Researcher: The target is YwpF protein, with this sequence: MTLNLLNNSKIINIKLMGCGNMKTFKAVRFQIVNEHGRIIEYELEDGVIINKEESGTGWLLEIVISNEHYETFKEYQDNEQLLDIRVVITRPANDPALFESTVKSIKNFKTTMSIVFECHIYTLRQQYAESLLEQLIDDGLSGEELKKSFNRMMQSKPKLKDEKLEE

The starting minibinder is: MTDEELQDLLDVIAEIARPVILSESTARFLMNLARSNPRLREFLKEFARENGEPGDLDSLENFREVMKALLREIYRRREEEQ

Predicted complex (target, then binder):
């Protein structure tokens, strides 16, 4: 928790948010799965991820990357776009952790920027989405009504009728 | 189930899964969905045939490859439609 005086990290927002004694991990690789299903990697100058909730589903990621990509991430922020991201934690050889995320904030520096993402573990998102689809089909929805209800409920994520007690 | 209703179901499936992150667990979920939905199962068999994918959709490995190919096609078409 105490920073080394020789550390000139541009990771600011996690420190300033008063996250308490949340466990902090080094993010060493960061990738986005784009709309075409392709992986785009952004070279990290720095990265930190924390689990902000006791349930284990809510994570905050802060990265520092070149600000040449500013307009791309600003557009994601302005549109509140859901991003599928892959984060390699601690060591470069580790398998990526998968998250569904949104851009929370962007802080521009001289040649780099800090970006904060609100992240949810992808496997738990998938479990909810699968249960939701099952519920909607069981309720007799089909066609456009099924699609519209699914998309709406994926945003608000209400508790499902037979929701598993898994958190 | 109409073709339009099938398309809407496929759009929902594409929101659950993405081509590069189709997990084994999600593939099993989709495989079971196809077993309970004859129109979806028929469509997947036809898609696999037309695209040179494996035809035995009761194999998880085959089903996963067919689904990845389908998801790539759905996302490719979404880009073209903008």
């Amino acid at each position: 928790m105490t920073l080394n005086l020789l550390n000139n990290s541009k990771i600011i927002n996690i420190k300033l948010m008063g996250c308490g004694n949340m466990k902090t991990f080094k993010a060493v690789r960061f990738q986005i799965v784009n709309e075409h299903g392709r992986i785009i990697e952004y070279e990290l100058e720095d990265g930190v991820i924390i689990n902000k909730e006791e349930s284990g589903t809510g994570w905050l990621l802060e990265i520092v990357i070149s600000n040449e990509h500013y307009e791309t991430f600003k557009e994601y922020q302005d549109n509140e776009q859901l991003l599928d991201i892959r984060v390699v934690i601690t060591r470069p050889a580790n398998d990526p952790a998968l998250f569904e995320s949104t851009v929370k904030s962007i802080k521009n520096f001289k040649t780099t920027m800090s970006i904060v993402f609100e992240c949810h573990i992808y496997t738990l998102r998938q479990q909810y989405a699968e249960s939701l689809l099952e519920q909607l089909i069981d309720d007799g929805l089909s066609g456009e009504e099924l699609k519209k209800s699914f998309n709406r409920m994926m945003q608000s994520k209400p508790k499902l009728k037979d929701e598993k007690l898994e958190e | 189930m109409t073709d339009e209703e099938l398309q809407d179901l496929l759009d929902v499936i594409a929101e659950i899964a993405r081509p590069v992150i189709l997990s084994e667990s999600t593939a099993r979920f989709l495989m079971n969905l196809a077993r309970s939905n004859p129109r979806l199962r028929e469509f997947l068999k036809e898609f696999a045939r037309e695209n040179g994918e494996p035809g035995d959709l009761d194999s998880l490995e085959n089903f996963r490859e067919v689904m990845k190919a389908l998801l790539r096609e759905i996302y490719r078409r979404r880009e073209e439609e903008q």

Modeller: All the structures and binding effects here come from computation, not from measurement.

Researcher: The first trial puts P19M, V20G and S36R into the binder. What happens?

Modeller: Beforehand, P19 grazes target G37, V20 rests against target V33 and G37, and S36 has no steady partner. Predicted affinity rises, and this design becomes the template for further substitutions. The pose shifts, seating M19, in helix 1, against target R125, Q126, A129, F150 and M154. G20 skims Y122 and Q126, while R36, in helix 2, forms salt bridges with E134 and D138. The added packing and charge pairing probably outweigh lost packing on target D84 and Y122, though no substitution can be credited alone.

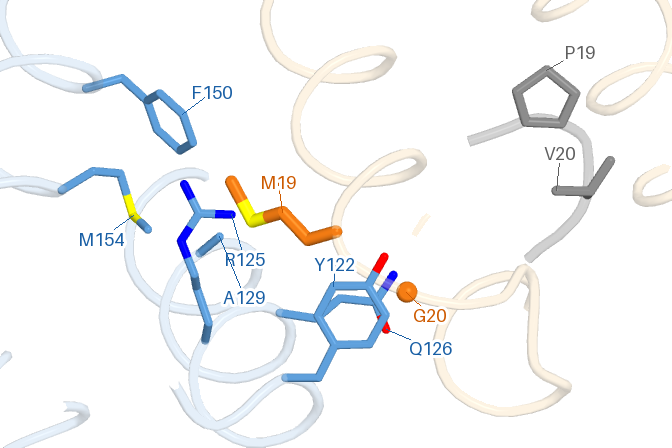
P19M and V20G near target R125, Q126, F150 and M154, with old side chains gray, new ones orange and target residues blue. In every panel, a dashed line is a polar contact in that particular model; a bond that most other predictions lack is treated as absent in the text.

Researcher: What about M19Y, I21E and T26R?

Modeller: M19 occupies its new patch, the backbone of loop residue I21 hydrogen-bonds to target Q126, and T26 bonds to target E130. The modelled interaction gets much weaker. R26 gains a salt bridge to E130, but Y19 misses F150, and binder positions 16 and 21 lose their backbone bonds to Q126. A rigid ring may fit the patch less well than flexible methionine.

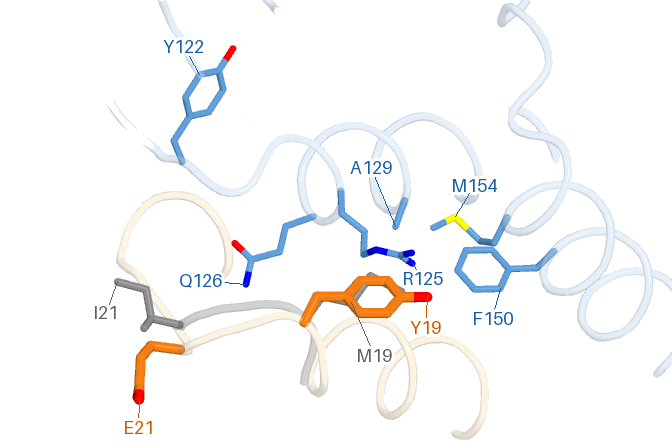
M19Y and I21E beside target R125, Q126, F150 and M154.

Researcher: How do I21G and E24R fare?

Modeller: I21 has that backbone bond to target Q126, and E24, in helix 2, makes no lasting contact. The pair outperforms the template in silico and is carried forward. G21 keeps the bond, R24 lies against target L82 and makes a backbone hydrogen bond with E100, and binder T26 adds packing against E130. Glycine may ease the loop's turn while arginine extends the interface, but their effects aren't separated.

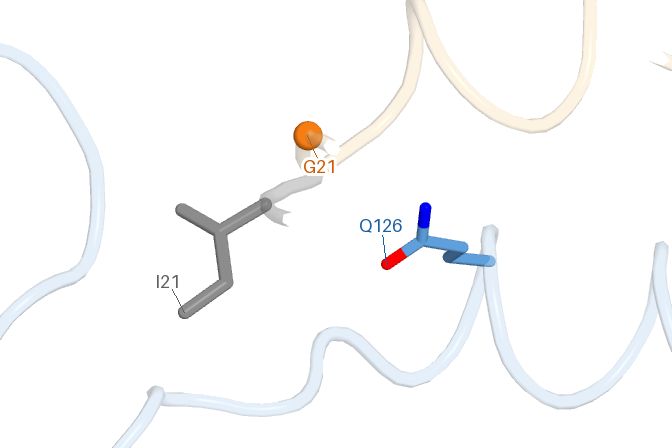
I21G beside target Q126.

Researcher: What do I16F, F29Y and L33K do?

Modeller: I16, in helix 1, nestles among target A129, E130, L133 and F150. From helix 2, F29 meets target E130 and L133, and L33 meets I137. Predicted affinity falls sharply. No reliable pose emerges, so I can only suggest that extra bulk, a hydroxyl and a charge together disrupt this largely hydrophobic face.

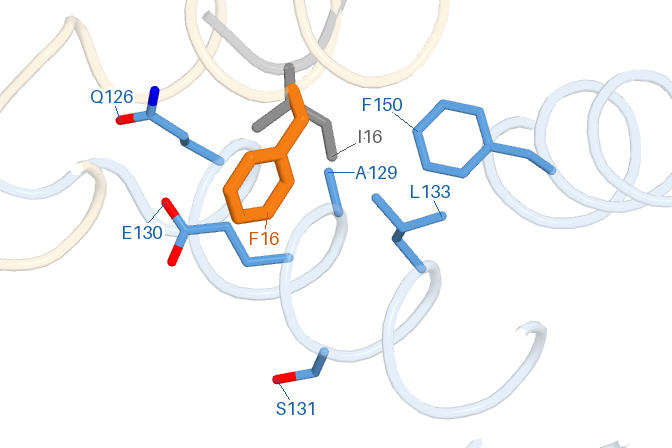
I16F overlaid on the template's pose, with target A129, E130, L133 and F150.

Researcher: And D8V, G21N and S25H?

Modeller: D8, in helix 1, touches target G143, pairs with K147 and hydrogen-bonds to the E144 backbone. G21 bonds to Q126, and S25 brushes E100 and Y122. This variant underperforms in silico. V8 retains only packing, N21 just grazes target H120 and Q126, and binder D11 loses its K147 salt bridge. H25 now contacts target D84 and Y122, and binder R24 pairs with D84, but these gains apparently don't cover the lost polar bonds.

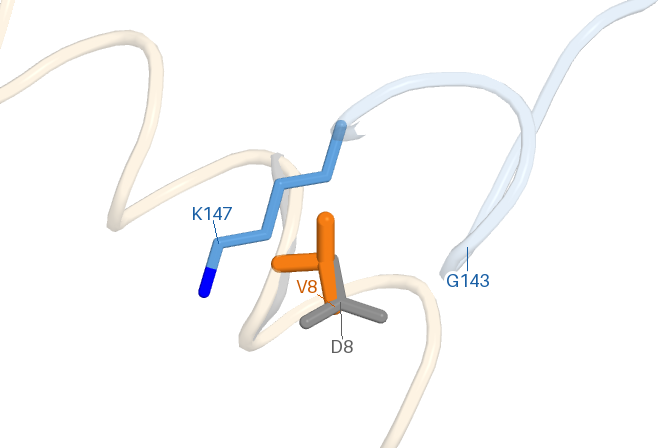
D8V beside target G143 and K147.

Researcher: What if D8N comes with S23N?

Modeller: D8 has the contacts just described, and S23, in the loop, leans on target E100. Predicted affinity is essentially unchanged, so the template stays. In a shifted pose, N8 still touches target G143 and K147, and N23 hydrogen-bonds to Q126. Either the polar bonds of D8 are dispensable or the new bond offsets their loss.

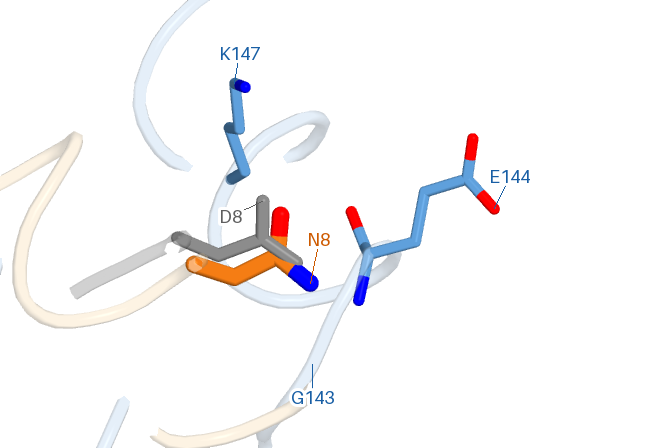
D8N with target G143, E144 and K147.

Researcher: How does the trial with L9A, S25D and R36E go?

Modeller: L9 sits against target L133, S25 lightly touches E100 and Y122, and R36 pairs with E134 and D138. The set is predicted to destabilize the complex greatly. A9 only just reaches target L146, D25 rests on Y122, and E36 faces two carboxylates. Lost hydrophobic contact and charge repulsion are both plausible causes.

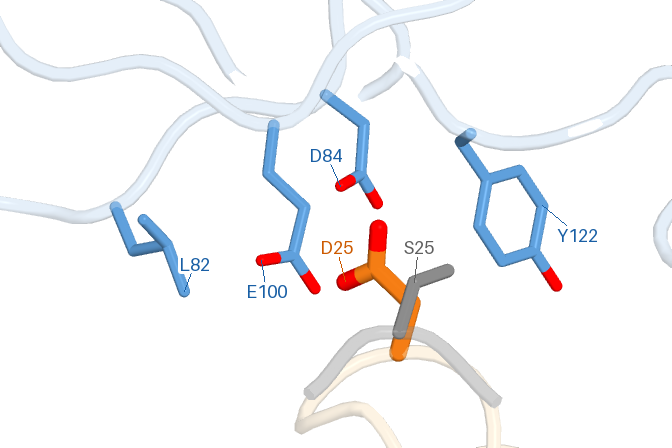
S25D among target L82, D84, E100 and Y122.

Researcher: What comes of I16L, T26E and F29V?

Modeller: I16 and F29 both cover target E130 and L133, and T26 hydrogen-bonds to E130. The variant underperforms badly in silico, with no dependable placement to read contacts from. Leucine branches differently from isoleucine, valine is much smaller than phenylalanine, and glutamate could repel E130. Any of these might contribute.

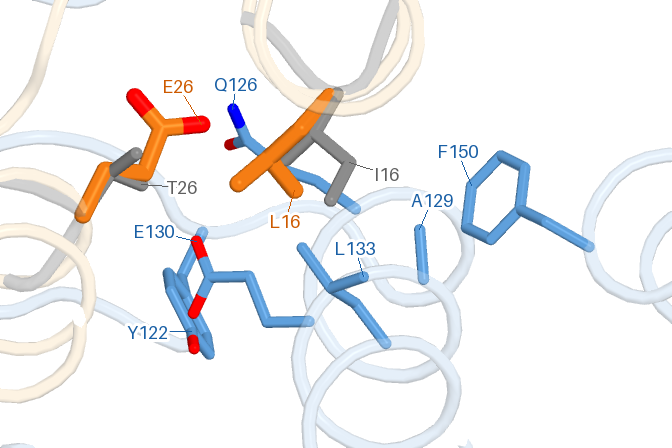
I16L and T26E overlaid on the template's pose, with target Q126, E130, L133 and F150.

Researcher: What about D11N with M19E?

Modeller: D11 forms a salt bridge with target K147, and M19 spans the patch containing A129, F150 and M154. Predicted affinity falls steeply. N11 has no steady contact, and E19 touches only target R125, forming a salt bridge. That ion pair seems a poor exchange for the methionine's packing and the K147 bridge.

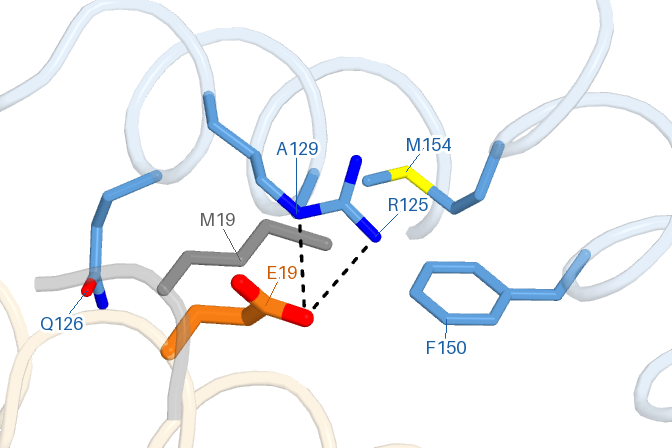
M19E with target R125, A129, F150 and M154.

Researcher: And D11Q, I16R and M19Q together?

Modeller: D11 pairs with target K147, while I16 and M19 share A129 and F150. The modelled interaction becomes far weaker. The binder's position is too uncertain to assign contacts, but polar side chains presumably pay a price for shedding water against this nonpolar surface.

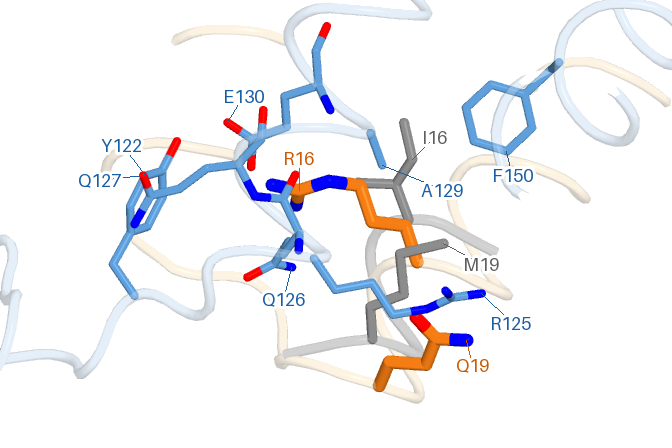
I16R and M19Q overlaid on the template's pose, with target R125, A129, E130 and F150.

Researcher: What happens with I16S, M19I and G21Q?

Modeller: I16 and M19 cover the surface around target F150, and G21 bonds to Q126. Here predicted affinity falls a long way. The binder moves: S16 touches F150 and makes backbone bonds with R125 and Q126, I19 has no stable contact, and Q21 meets target Y122. Binder L9 also leaves L133. Serine is probably too small and polar, and branched isoleucine may lack methionine's reach.

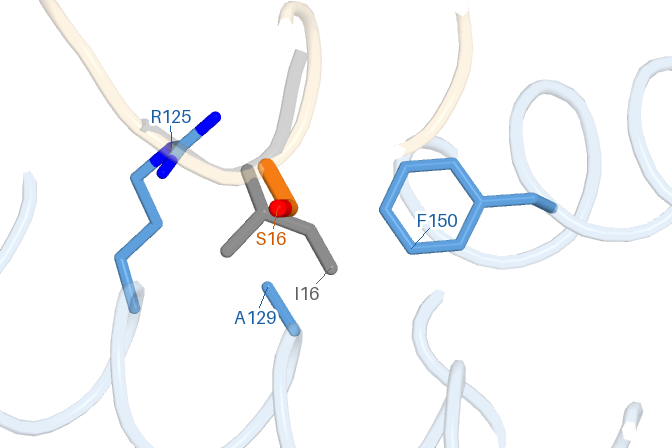
I16S beside target R125, A129 and F150.

Researcher: How about M19Y, G20P and G21E?

Modeller: M19 lies in its patch, G20 skims target T57, H120 and Q126, and G21 bonds to Q126. These substitutions are predicted to destabilize the complex. In the altered pose, Y19 grazes target V33, P20 contacts target I39, and E21 pairs with target R86. Packing against target E130 and I137 is partly lost. Replacing both glycines may restrict the loop and pull the helices out of register.

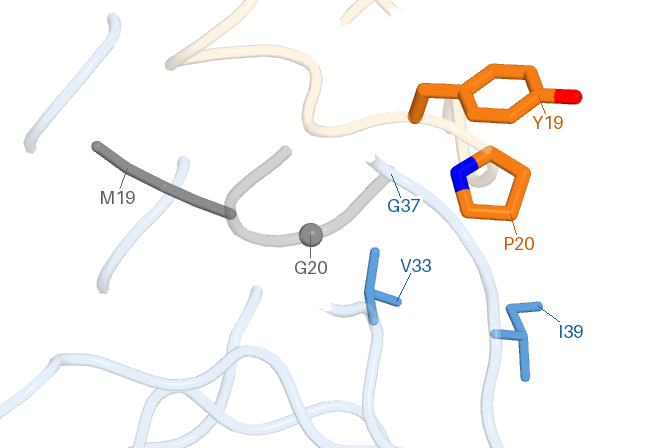
M19Y and G20P with target V33, G37 and I39.

Researcher: What do E5H, G21V and S23V give?

Modeller: E5 touches target G143, G21 bonds to Q126, and S23 rests against E100. The modelled interaction gets markedly weaker, although H5 adds a hydrogen bond to target S142 and V23 finds Y122. V21 keeps only a faint contact with Q126, so the branched valines may disfavor the loop shape that supports the backbone bond.

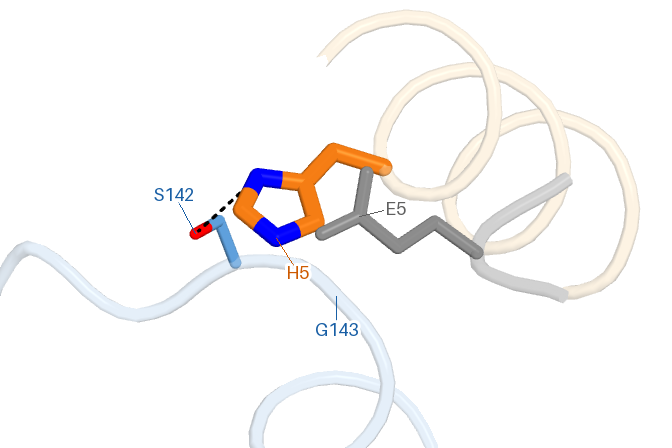
E5H beside target S142 and G143.

Researcher: And M19Q with S25D?

Modeller: M19 reaches from target R125 to F150 and M154, while S25 brushes E100 and Y122. The pair underperforms in silico by a wide margin. Q19 holds only R125, and D25 contacts Y122 but sits near the negative charge of target D84. Glutamine is about as long as methionine, which suggests that nonpolar character matters, though repulsion at position 25 may share the blame.

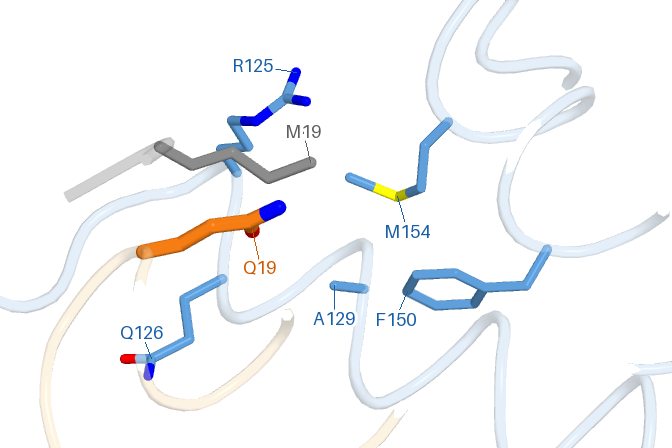
M19Q with target R125, A129, F150 and M154.

Researcher: What follows from L9I, G20T and R24W?

Modeller: L9 contacts target L133, G20 lightly touches target T57, H120 and Q126, and R24 engages target L82 and E100. Predicted affinity falls heavily. I9 switches to L146, T20 presses against Q126, and W24 spreads over target L82, T102, E118 and H120. Binder I16 and G21 both lose their backbone bonds to Q126, perhaps because threonine crowds it, and the tryptophan's broader contact apparently cannot compensate.

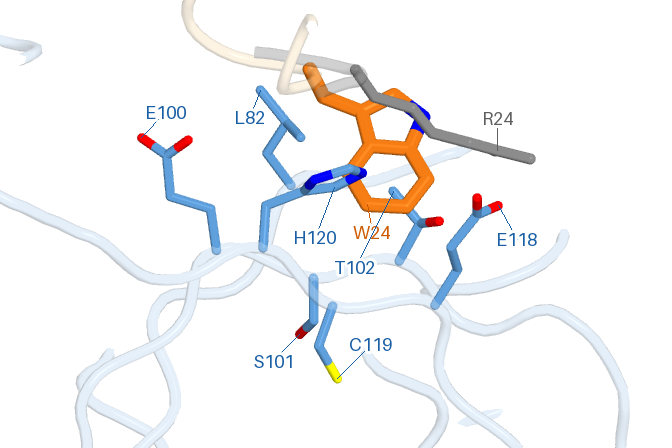
R24W among target L82, E100, T102, E118 and H120.

Researcher: Which design comes out best overall?

Modeller: The template carrying P19M, V20G, I21G, E24R and S36R. It far outperforms the starting design in silico, and its interface is predicted with confidence. Its sequence is: MTDEELQDLLDVIAEIARMGGLSRSTARFLMNLARRNPRLREFLKEFARENGEPGDLDSLENFREVMKALLREIYRRREEEQ

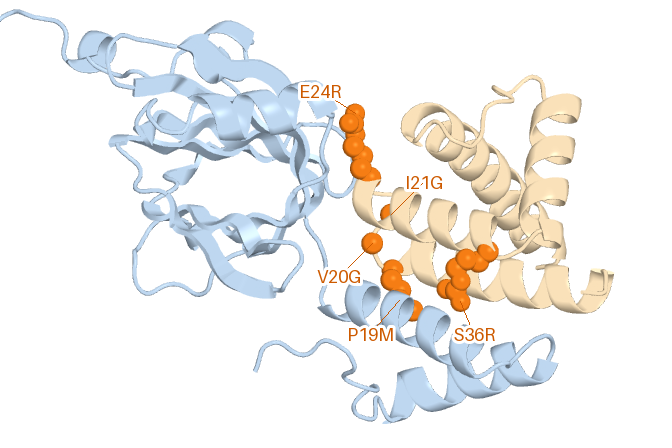
The final complex, with the target pale blue, the binder pale orange and side chains that differ from the start as orange spheres.

Researcher: So what does this target want from a binder?

Modeller: The predictions favor a closely fitted hydrophobic face: binder L9, V12, I16, F29 and L33 over target L133, I137 and F150, with a flexible, nonpolar methionine at 19 reaching A129, F150 and M154. They favor glycines at 20 and 21, with the backbone at 16 and 21 bonded to target Q126, and a small hydrogen-bonding residue at 26 for E130. Around the edge, they favor binder D11 opposite K147, R36 opposite E134 and D138, and R24 by target L82 and E100. Position 8 accepts asparagine, at least alongside S23N.

They disfavor polar or reshaped side chains at 16 and 19, bulk in place of the loop glycines, and acids at 25 or 36, near the target's carboxylates. Because the substitutions all come in groups, these preferences for individual positions remain inferences.